Q: What chemical problem does this site on the DUF2141 domain-containing protein from Pseudomonadota pose?

A: Its strands and loops set aromatic rings among charged and polar groups. A binder has to cover the greasy surfaces while leaving nearby charges with either water or a partner.

Q: Here is the target sequence: MKKIFVSLIATLLSTAAMADWVAYGDKVTLDAVQNTLPGGQQYHIETIPAGVYRFRIDPASVGVNNNTGGENATKSLTAAMFVFNRADATHKAESFYYGINNPRGAQEIIHAVPVNAGVDLFLEEWNRADNTGSVTVIIEKWE

And here is the starting design, a 76-residue minibinder: SGYYRSVVMILKPMVERLDIKEGEKILILLHILEKQFAALTRAIREGASPEEIEDLKMQFDETAEDLIQTLRRLYQ

Computed backbone of the complex, before any changes:
Amino acid sequence: MKKIFVSLIATLLSTAAMADWVAYGDKVTLDAVQNTLPGGQQYHIETIPAGVYRFRIDPASVGVNNNTGGENATKSLTAAMFVFNRADATHKAESFYYGINNPRGAQEIIHAVPVNAGVDLFLEEWNRADNTGSVTVIIEKWE
Amino acid sequence: SGYYRSVVMILKPMVERLDIKEGEKILILLHILEKQFAALTRAIREGASPEEIEDLKMQFDETAEDLIQTLRRLYQ
């Protein structure tokens, strides 16, 4: 009786406290050449609905710039994100530009979407032709 | 230069207001150009080497070319 009741209470409390990051869609793979700007094309998400989202880099993914002959001959590529909150009757258009896994920035970004937004993911490197690998972005929603 | 800033100041709100196809890419490229222009201007003021300045100019030119080609696709 007491063990079953305590287990039931612990289960109920755990369930009530189970707001968590839940995968939102598939992981986004950014090809080190094709998804690098300038010159390439960003990965475009037309609409992400209202919610709180976390964007982070899959630590198993490796995208590199192979700049031969320099002190920084091989660099890990930096992912970037552009969020565009569309205007509506009560909100003006608003944009946000984030670095993800930037040496100076966070390795994850948490962003709150008030109504809906466009999200664009890309790699930022000017000399993309000799890049190799990919960078994978994990998108999670707080539920 | 002042010409560059004037183009950016006109183009950004126009793209945001008109909901143009590829509008996001244009806004991203303008942001990258702003960063590259600031880096180039700073390097010139601080007396960076000719090699450094040329490298930064090449970076800016590559982004500007992508922006120009993106804009041309919209108005063909």
């Amino acid at each position: 009786m007491k063990k079953i009741f305590v287990s039931l209470i612990a289960t109920l409390l755990s369930t009530a406290a189970m707001a968590d990051w839940v995968a939102y869609g598939d992981k986004v793979t950014l090809d080190a050449v094709q998804n690098t700007l300038p010159g390439g094309q960003q990965y475009h998400i037309e609409t992400i609905p209202a919610g709180v989202y976390r964007f982070r880099i899959d630590p198993a993914s490796v995208g590199v710039n192979n700049n031969t002959g320099g002190e920084n001959a091989t660099k890990s590529l930096t992912a970037a994100m552009f969020v565009f909150n569309r205007a509506d009757a009560t909100h003006k258009a608003e944009s946000f530009y984030y670095g993800i896994n930037n040496p100076r920035g966070a390795q994850e970004i948490i962003h709150a979407v008030p109504v809906n937004a466009g999200v664009d993911l890309f790699l930022e490197e000017w000399n993309r032709a000799d890049n190799t690998g990919s960078v994978t972005v994990i998108i999670e929603k707080w539920e | 230069s002042g010409y560059y800033r004037s183009v950016v100041m006109i183009l950004k709100p126009m793209v945001e207001r008109l909901d143009i196809k590829e509008g996001e890419k244009i806004l991203i490229l303008l942001h990258i150009l702003e960063k590259q222009f600031a880096a180039l201007t700073r390097a010139i003021r601080e007396g960076a080497s000719p090699e450094e300045i040329e490298d930064l100019k090449m970076q800016f030119d590559e982004t500007a070319e992508d922006l120009i080609q993106t804009l041309r696709r919209l108005y063909q």

What is the evidence for how its variants fare?

A: Every structure is predicted, and every binding outcome is inferred from those models, with nothing measured. Each round edits the binder's parent sequence, meaning the best design so far.

Q: The first round is Glu62Lys, in helix 3. What happens?

A: It ranks worse. Glu62 rests against the target's loop residue Pro38, whereas the lysine variant has no reliably modelled pose. That contact alone does not explain the cost of reversing the charge.

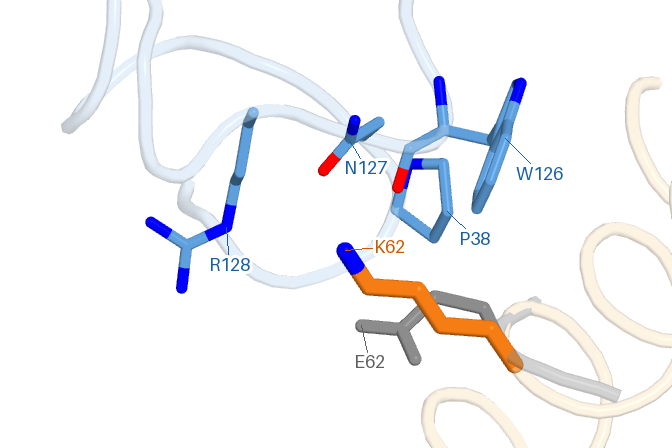
Glu62Lys is overlaid on the parent pose near target Pro38 and Trp126, with the old side chain gray, the new one orange and target residues blue. Dashes in these pictures mark polar contacts in a single prediction; the text goes by what most predictions agree on, which may be fewer bonds.

Q: What about its neighbour, with Thr63Leu?

A: This edit is predicted to diminish binding. Thr63 also touches target Pro38, and with leucine the binder's placement becomes uncertain. Perhaps the larger side chain fits poorly against that loop.

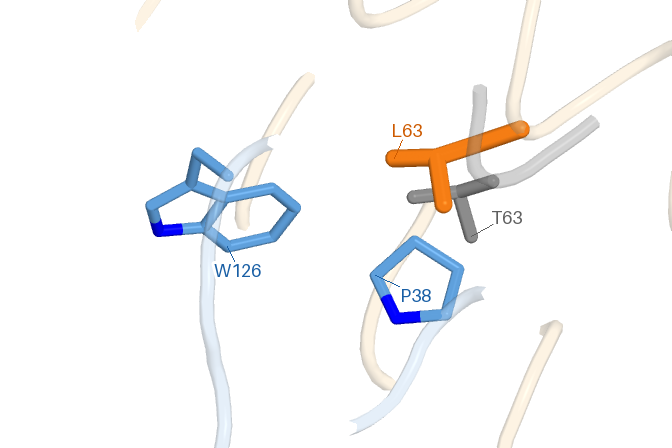
Thr63Leu is shown beside target Pro38 and Trp126.

Q: How does Lys25Ser fare, in helix 2?

A: It gives a poorer predicted binder, without a dependable pose. Lys25 hydrogen-bonds to the target's Gly40 backbone and to Gln41, and serine is probably too short to reach them.

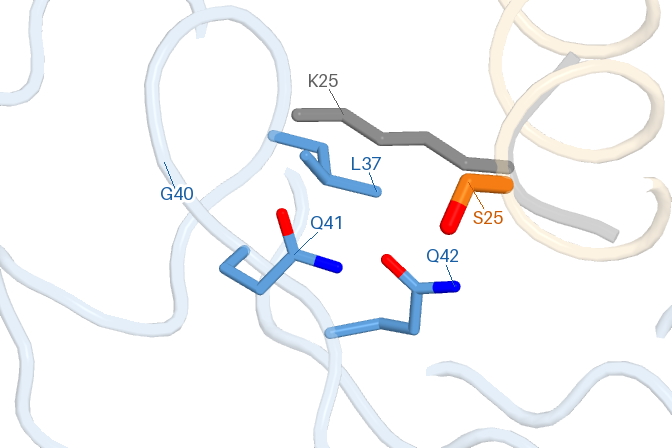
Lys25Ser is overlaid on the parent pose near target Gly40, Gln41 and Gln42.

Q: Suppose His31Ile and Ile32Thr, in helix 2, come together with Thr63Ile?

A: That combination ranks far worse. In the parent sequence, these positions meet target Tyr97, Glu124 and Pro38, respectively. The variant cannot be placed with confidence, and the blame cannot be assigned to one edit.

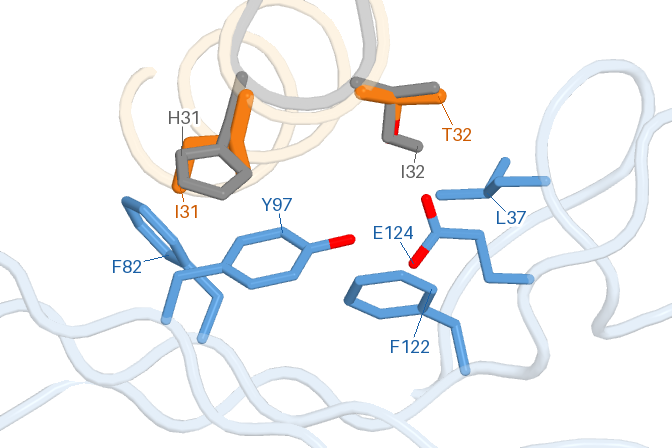
His31Ile and Ile32Thr are overlaid on the parent pose near target Tyr97, Phe122 and Glu124.

Q: And His31Asn alone?

A: It is far inferior by the score. His31 lies against Tyr97 on a target strand, and no clear pose emerges with asparagine. An amide keeps some of histidine's hydrogen-bonding ability, so the missing ring may be what matters.

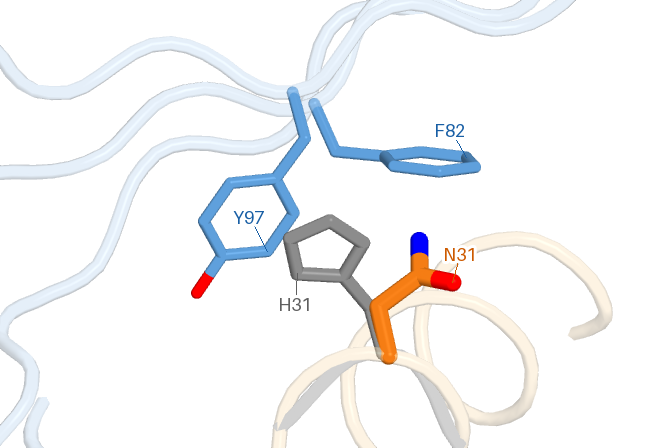
His31Asn is overlaid on the parent pose beside target Phe82 and Tyr97.

Q: What comes of Glu24Tyr, in helix 2, with His31Leu and Glu62Leu?

A: Together they are predicted to destabilize the complex greatly. The original residues touch the target at His44 and Asp120, at Tyr97, and at Pro38, respectively. The more hydrophobic replacements yield no trustworthy arrangement. Losing His31 may contribute, though this round does not isolate it.

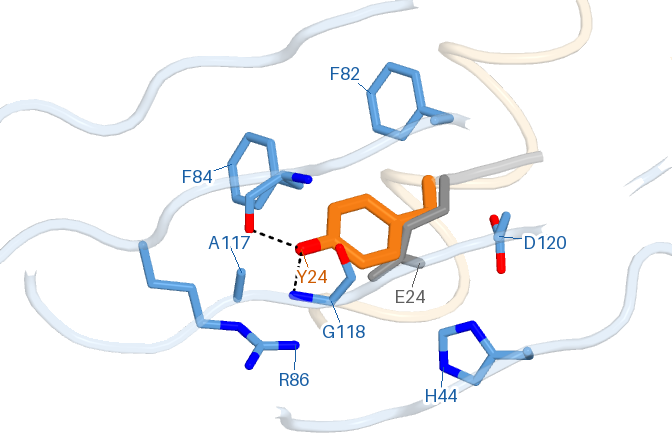
Glu24Tyr is shown among target His44, Phe82, Phe84, Arg86 and Asp120.

Q: How does His31Asp compare with the parent sequence?

A: It ranks worse, and its contacts are uncertain. Like asparagine, aspartate offers target Tyr97 no ring, which fits a preference for histidine's flat shape here.

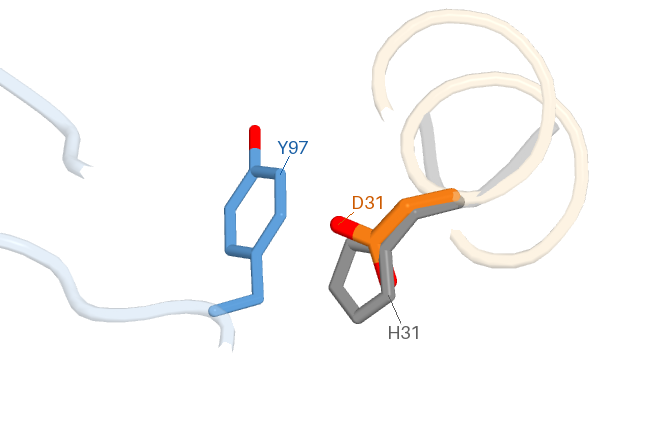
His31Asp is overlaid on the parent pose next to target Tyr97.

Q: What does Asp66Trp do in helix 3?

A: It makes a much poorer predicted binder, with no settled pose. Asp66 touches target Pro38 and hydrogen-bonds to the Gly39 backbone. Tryptophan's bulky side chain cannot accept that bond as a carboxylate does, a plausible reason for the loss.

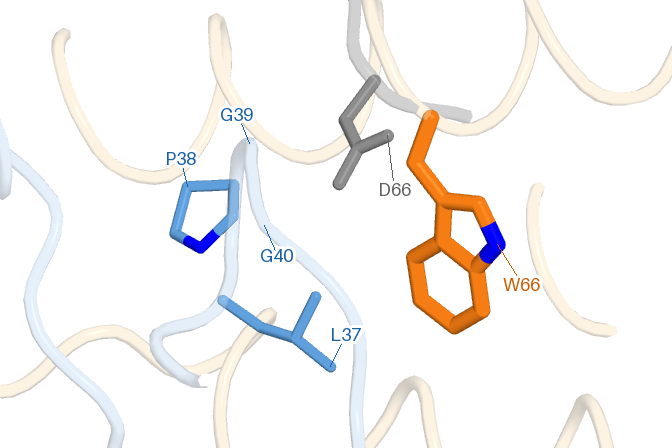
Asp66Trp is overlaid on the parent pose along the target loop from Leu37 to Gly40.

Q: And Glu24Arg, back in helix 2?

A: It ranks far better and becomes the parent sequence. Glu24 sits against target His44 and Asp120, with Glu46 close by, so it puts an acid among acids. Arg24 keeps contact with Asp120 and lies against target Phe82 and Phe84. Relief of repulsion and packing on those rings probably outweigh its nearness to the target's positive Arg86.

Elsewhere, binder Asp19 gains a salt bridge to Arg86, and binder Lys21 touches target Gln41 and makes a backbone hydrogen bond with Gln42. Binder Lys25 loses its bond to Gln41.

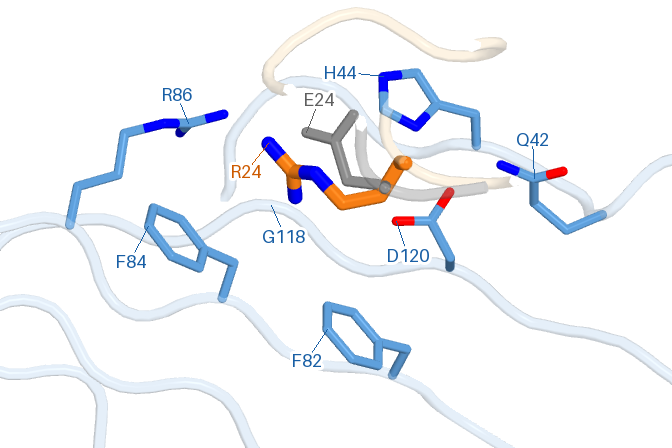
Glu24Arg is shown with target His44, Phe82, Phe84, Arg86 and Asp120.

Q: What about the loop edit Glu22His, along with Arg24His and Glu62Asn?

A: The set is predicted to diminish binding sharply. Position 22 goes from grazing target Gln41 to having no steady partner. His24 touches target Phe82 and hydrogen-bonds to Asp120 but misses Phe84, while Asn62 only brushes Pro38 and Trp126. Binder Ile20 picks up Phe84, yet the contacts just gained by Asp19 and Lys21 disappear. The cost may be spread over several of these changes.

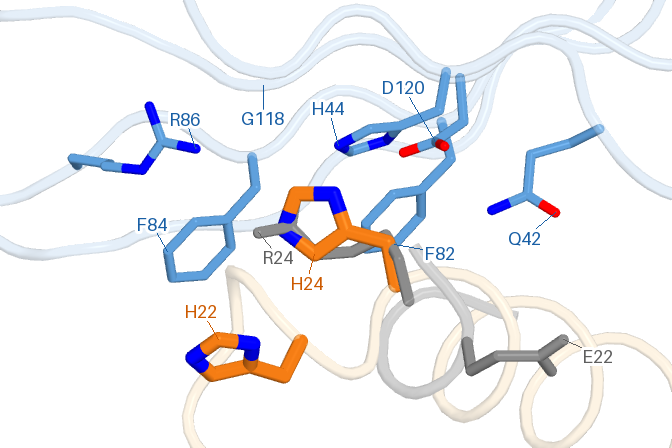
Arg24His and Glu22His are shown with target Gln42, Phe82, Phe84 and Asp120.

Q: How do Lys21Glu in the loop, Leu27His in helix 2 and Glu62Val fare together?

A: They are predicted to boost binding, and all three enter the parent sequence. Position 21 leaves target Gln41, Gln42 and His44 to lie against Phe84 and form a salt bridge with Arg86, despite the nearby acid Glu46. His27 gives up leucine's contact with target Phe82, while Val62 offers a compact nonpolar surface to both Pro38 and Trp126.

Binder Ile20 now covers Phe82 and Phe84, as Arg24 leaves those rings and hydrogen-bonds to His44. The gain belongs to the set, since no edit is tested alone.

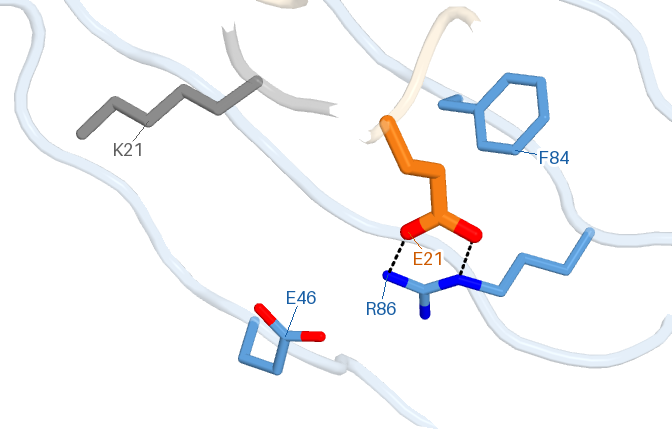
Lys21Glu is shown near target Glu46, Phe84 and Arg86, with the old binder laid onto the new pose.

Q: What follows from Lys35Arg, in helix 2?

A: The ranking is essentially unchanged, so lysine stays. Both side chains form a salt bridge with target Glu124. Arginine adds a hydrogen bond to target Tyr97, and binder Ile28 reaches target Leu37, but the shared positive charge seems to be enough.

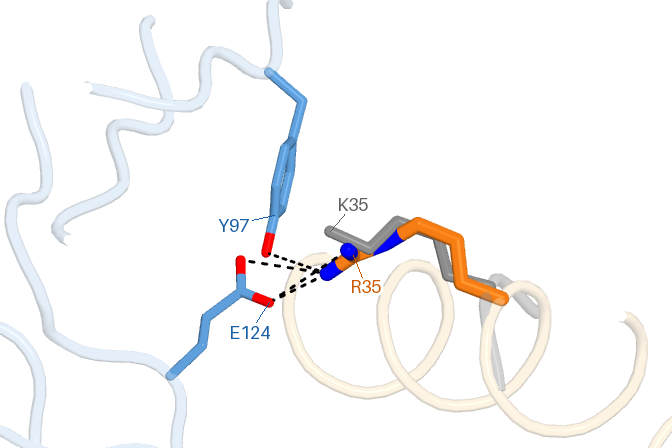
Lys35Arg is shown beside target Tyr97 and Glu124.

Q: And Gln59Arg, in helix 3?

A: It is about level by the score and is not kept. Either residue leans on the target's loop residue Trp126, suggesting that this contact tolerates an added charge.

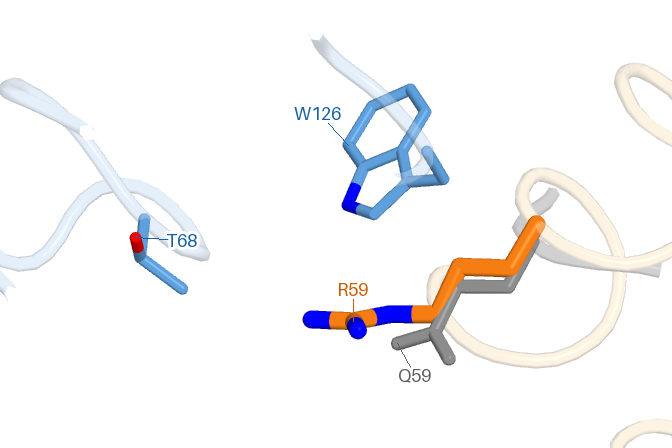
Gln59Arg is shown with target Thr68 and Trp126.

Q: What if Ile28Ser and Ile32Phe, in helix 2, accompany Gln59Met?

A: The variant ranks far worse and has no reliable pose. Ile28 nestles among target Gln42, Phe82, Asp120 and Phe122, while Ile32 meets Glu124 and Gln59 meets Trp126. Serine would remove nonpolar bulk from the aromatic patch, and phenylalanine might crowd its surroundings, but the three effects cannot be separated.

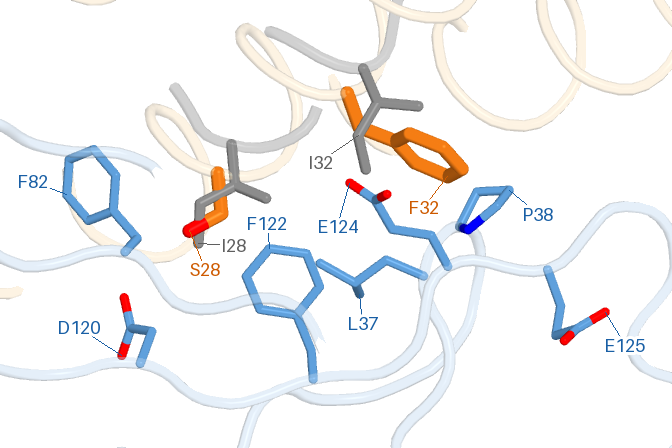
Ile28Ser and Ile32Phe are shown among target Phe82, Asp120, Phe122 and Glu124.

Q: How does Asp66Val turn out?

A: It is predicted to destabilize the complex severely. Aspartate's hold on target Pro38 and the Gly39 backbone gives way to faint contacts with Leu37, Gln42 and Asp120. The binder shifts, and its Val62 loses both Pro38 and Trp126. With small valine and large tryptophan both costly, the lost hydrogen bond is a likelier cause than size alone.

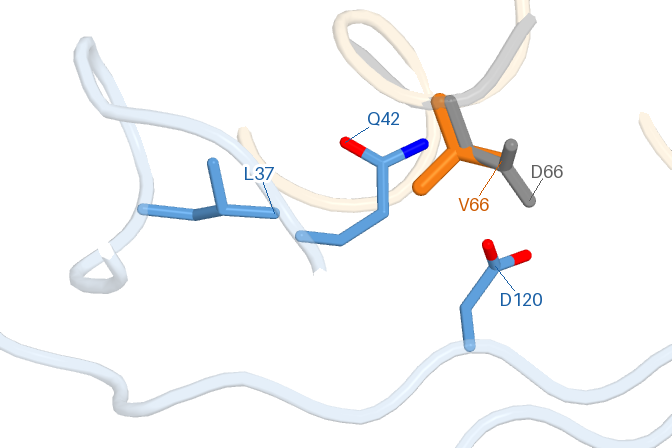
Asp66Val is shown near target Leu37, Gln42 and Asp120, with the old binder laid onto the new pose.

Q: What about Met58Lys, in helix 3?

A: Predicted binding hardly moves, and the parent sequence stands. Lysine lies against target Trp126 as methionine does, presumably using the hydrocarbon stretch of its side chain.

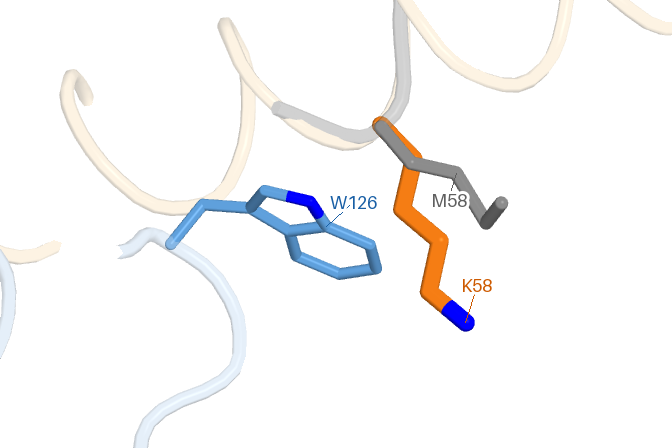
Met58Lys is shown next to target Trp126.

Q: And Arg24Lys with Ile28Trp and Ile32Lys?

A: This is a far poorer predicted binder, whose placement is unresolved. In the parent sequence, Arg24 hydrogen-bonds to target His44 and forms a salt bridge with Asp120, a pairing lysine may struggle to reproduce. Tryptophan could overfill Ile28's space by target Phe82 and Phe122. Lys32 might in principle pair with target Glu124, which Ile32 touches, but any such benefit fails to rescue the set.

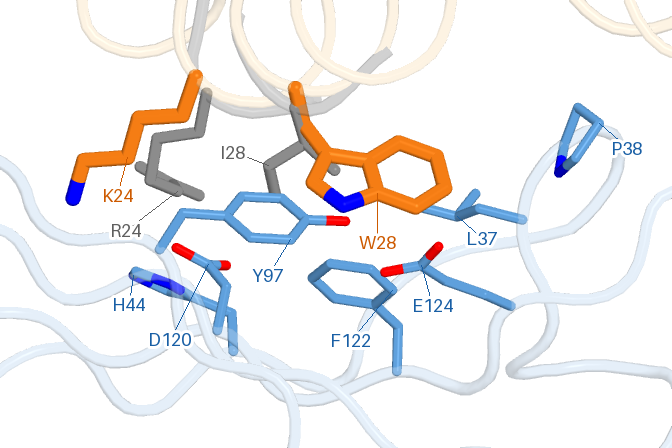
Ile28Trp and Arg24Lys are overlaid on the parent pose near target His44, Asp120 and Phe122.

Q: Which design ranks best overall?

A: The one carrying Lys21Glu, Glu24Arg, Leu27His and Glu62Val, which is far superior to the start by the score and has a confidently predicted interface. Its sequence is: SGYYRSVVMILKPMVERLDIEEGRKIHILLHILEKQFAALTRAIREGASPEEIEDLKMQFDVTAEDLIQTLRRLYQ

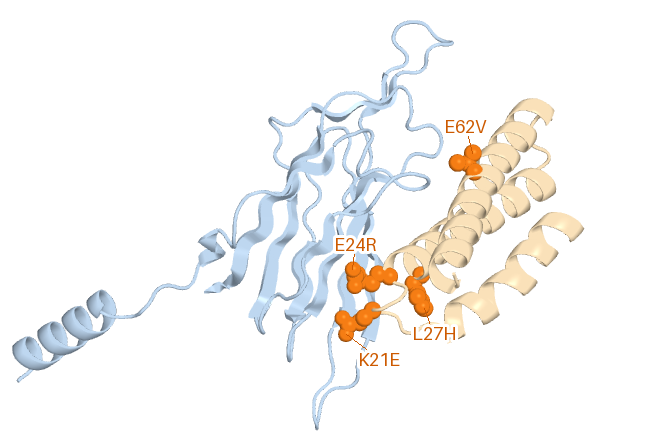
The whole final complex is shown with the target pale blue, the binder pale orange and side chains that differ from the start as orange spheres.

Q: So what does this target want from a binder?

A: The predictions favor arginine at binder position 24, facing target His44 and Asp120, histidine at 31 against Tyr97, and aspartate at 66 for the Gly39 backbone. They also favor keeping the long Lys25 and the small Thr63 beside that same target loop. Evidence from combined edits is less direct, but supports an acid at 21 for target Arg86, valine at 62 by Pro38 and Trp126, and isoleucines at 28 and 32. In the model, binder Ile20 and Ile28 cover the target's phenylalanines, and Leu29 rests on Pro38.

Either lysine or arginine serves at 35 opposite target Glu124, and positions 58 and 59 tolerate long, positive side chains beside Trp126. The predictions argue against an acid at 24, lysine at 62, removing the ring at 31 or putting a hydrophobic residue at 66, and they suggest caution in changing 28 and 32 together.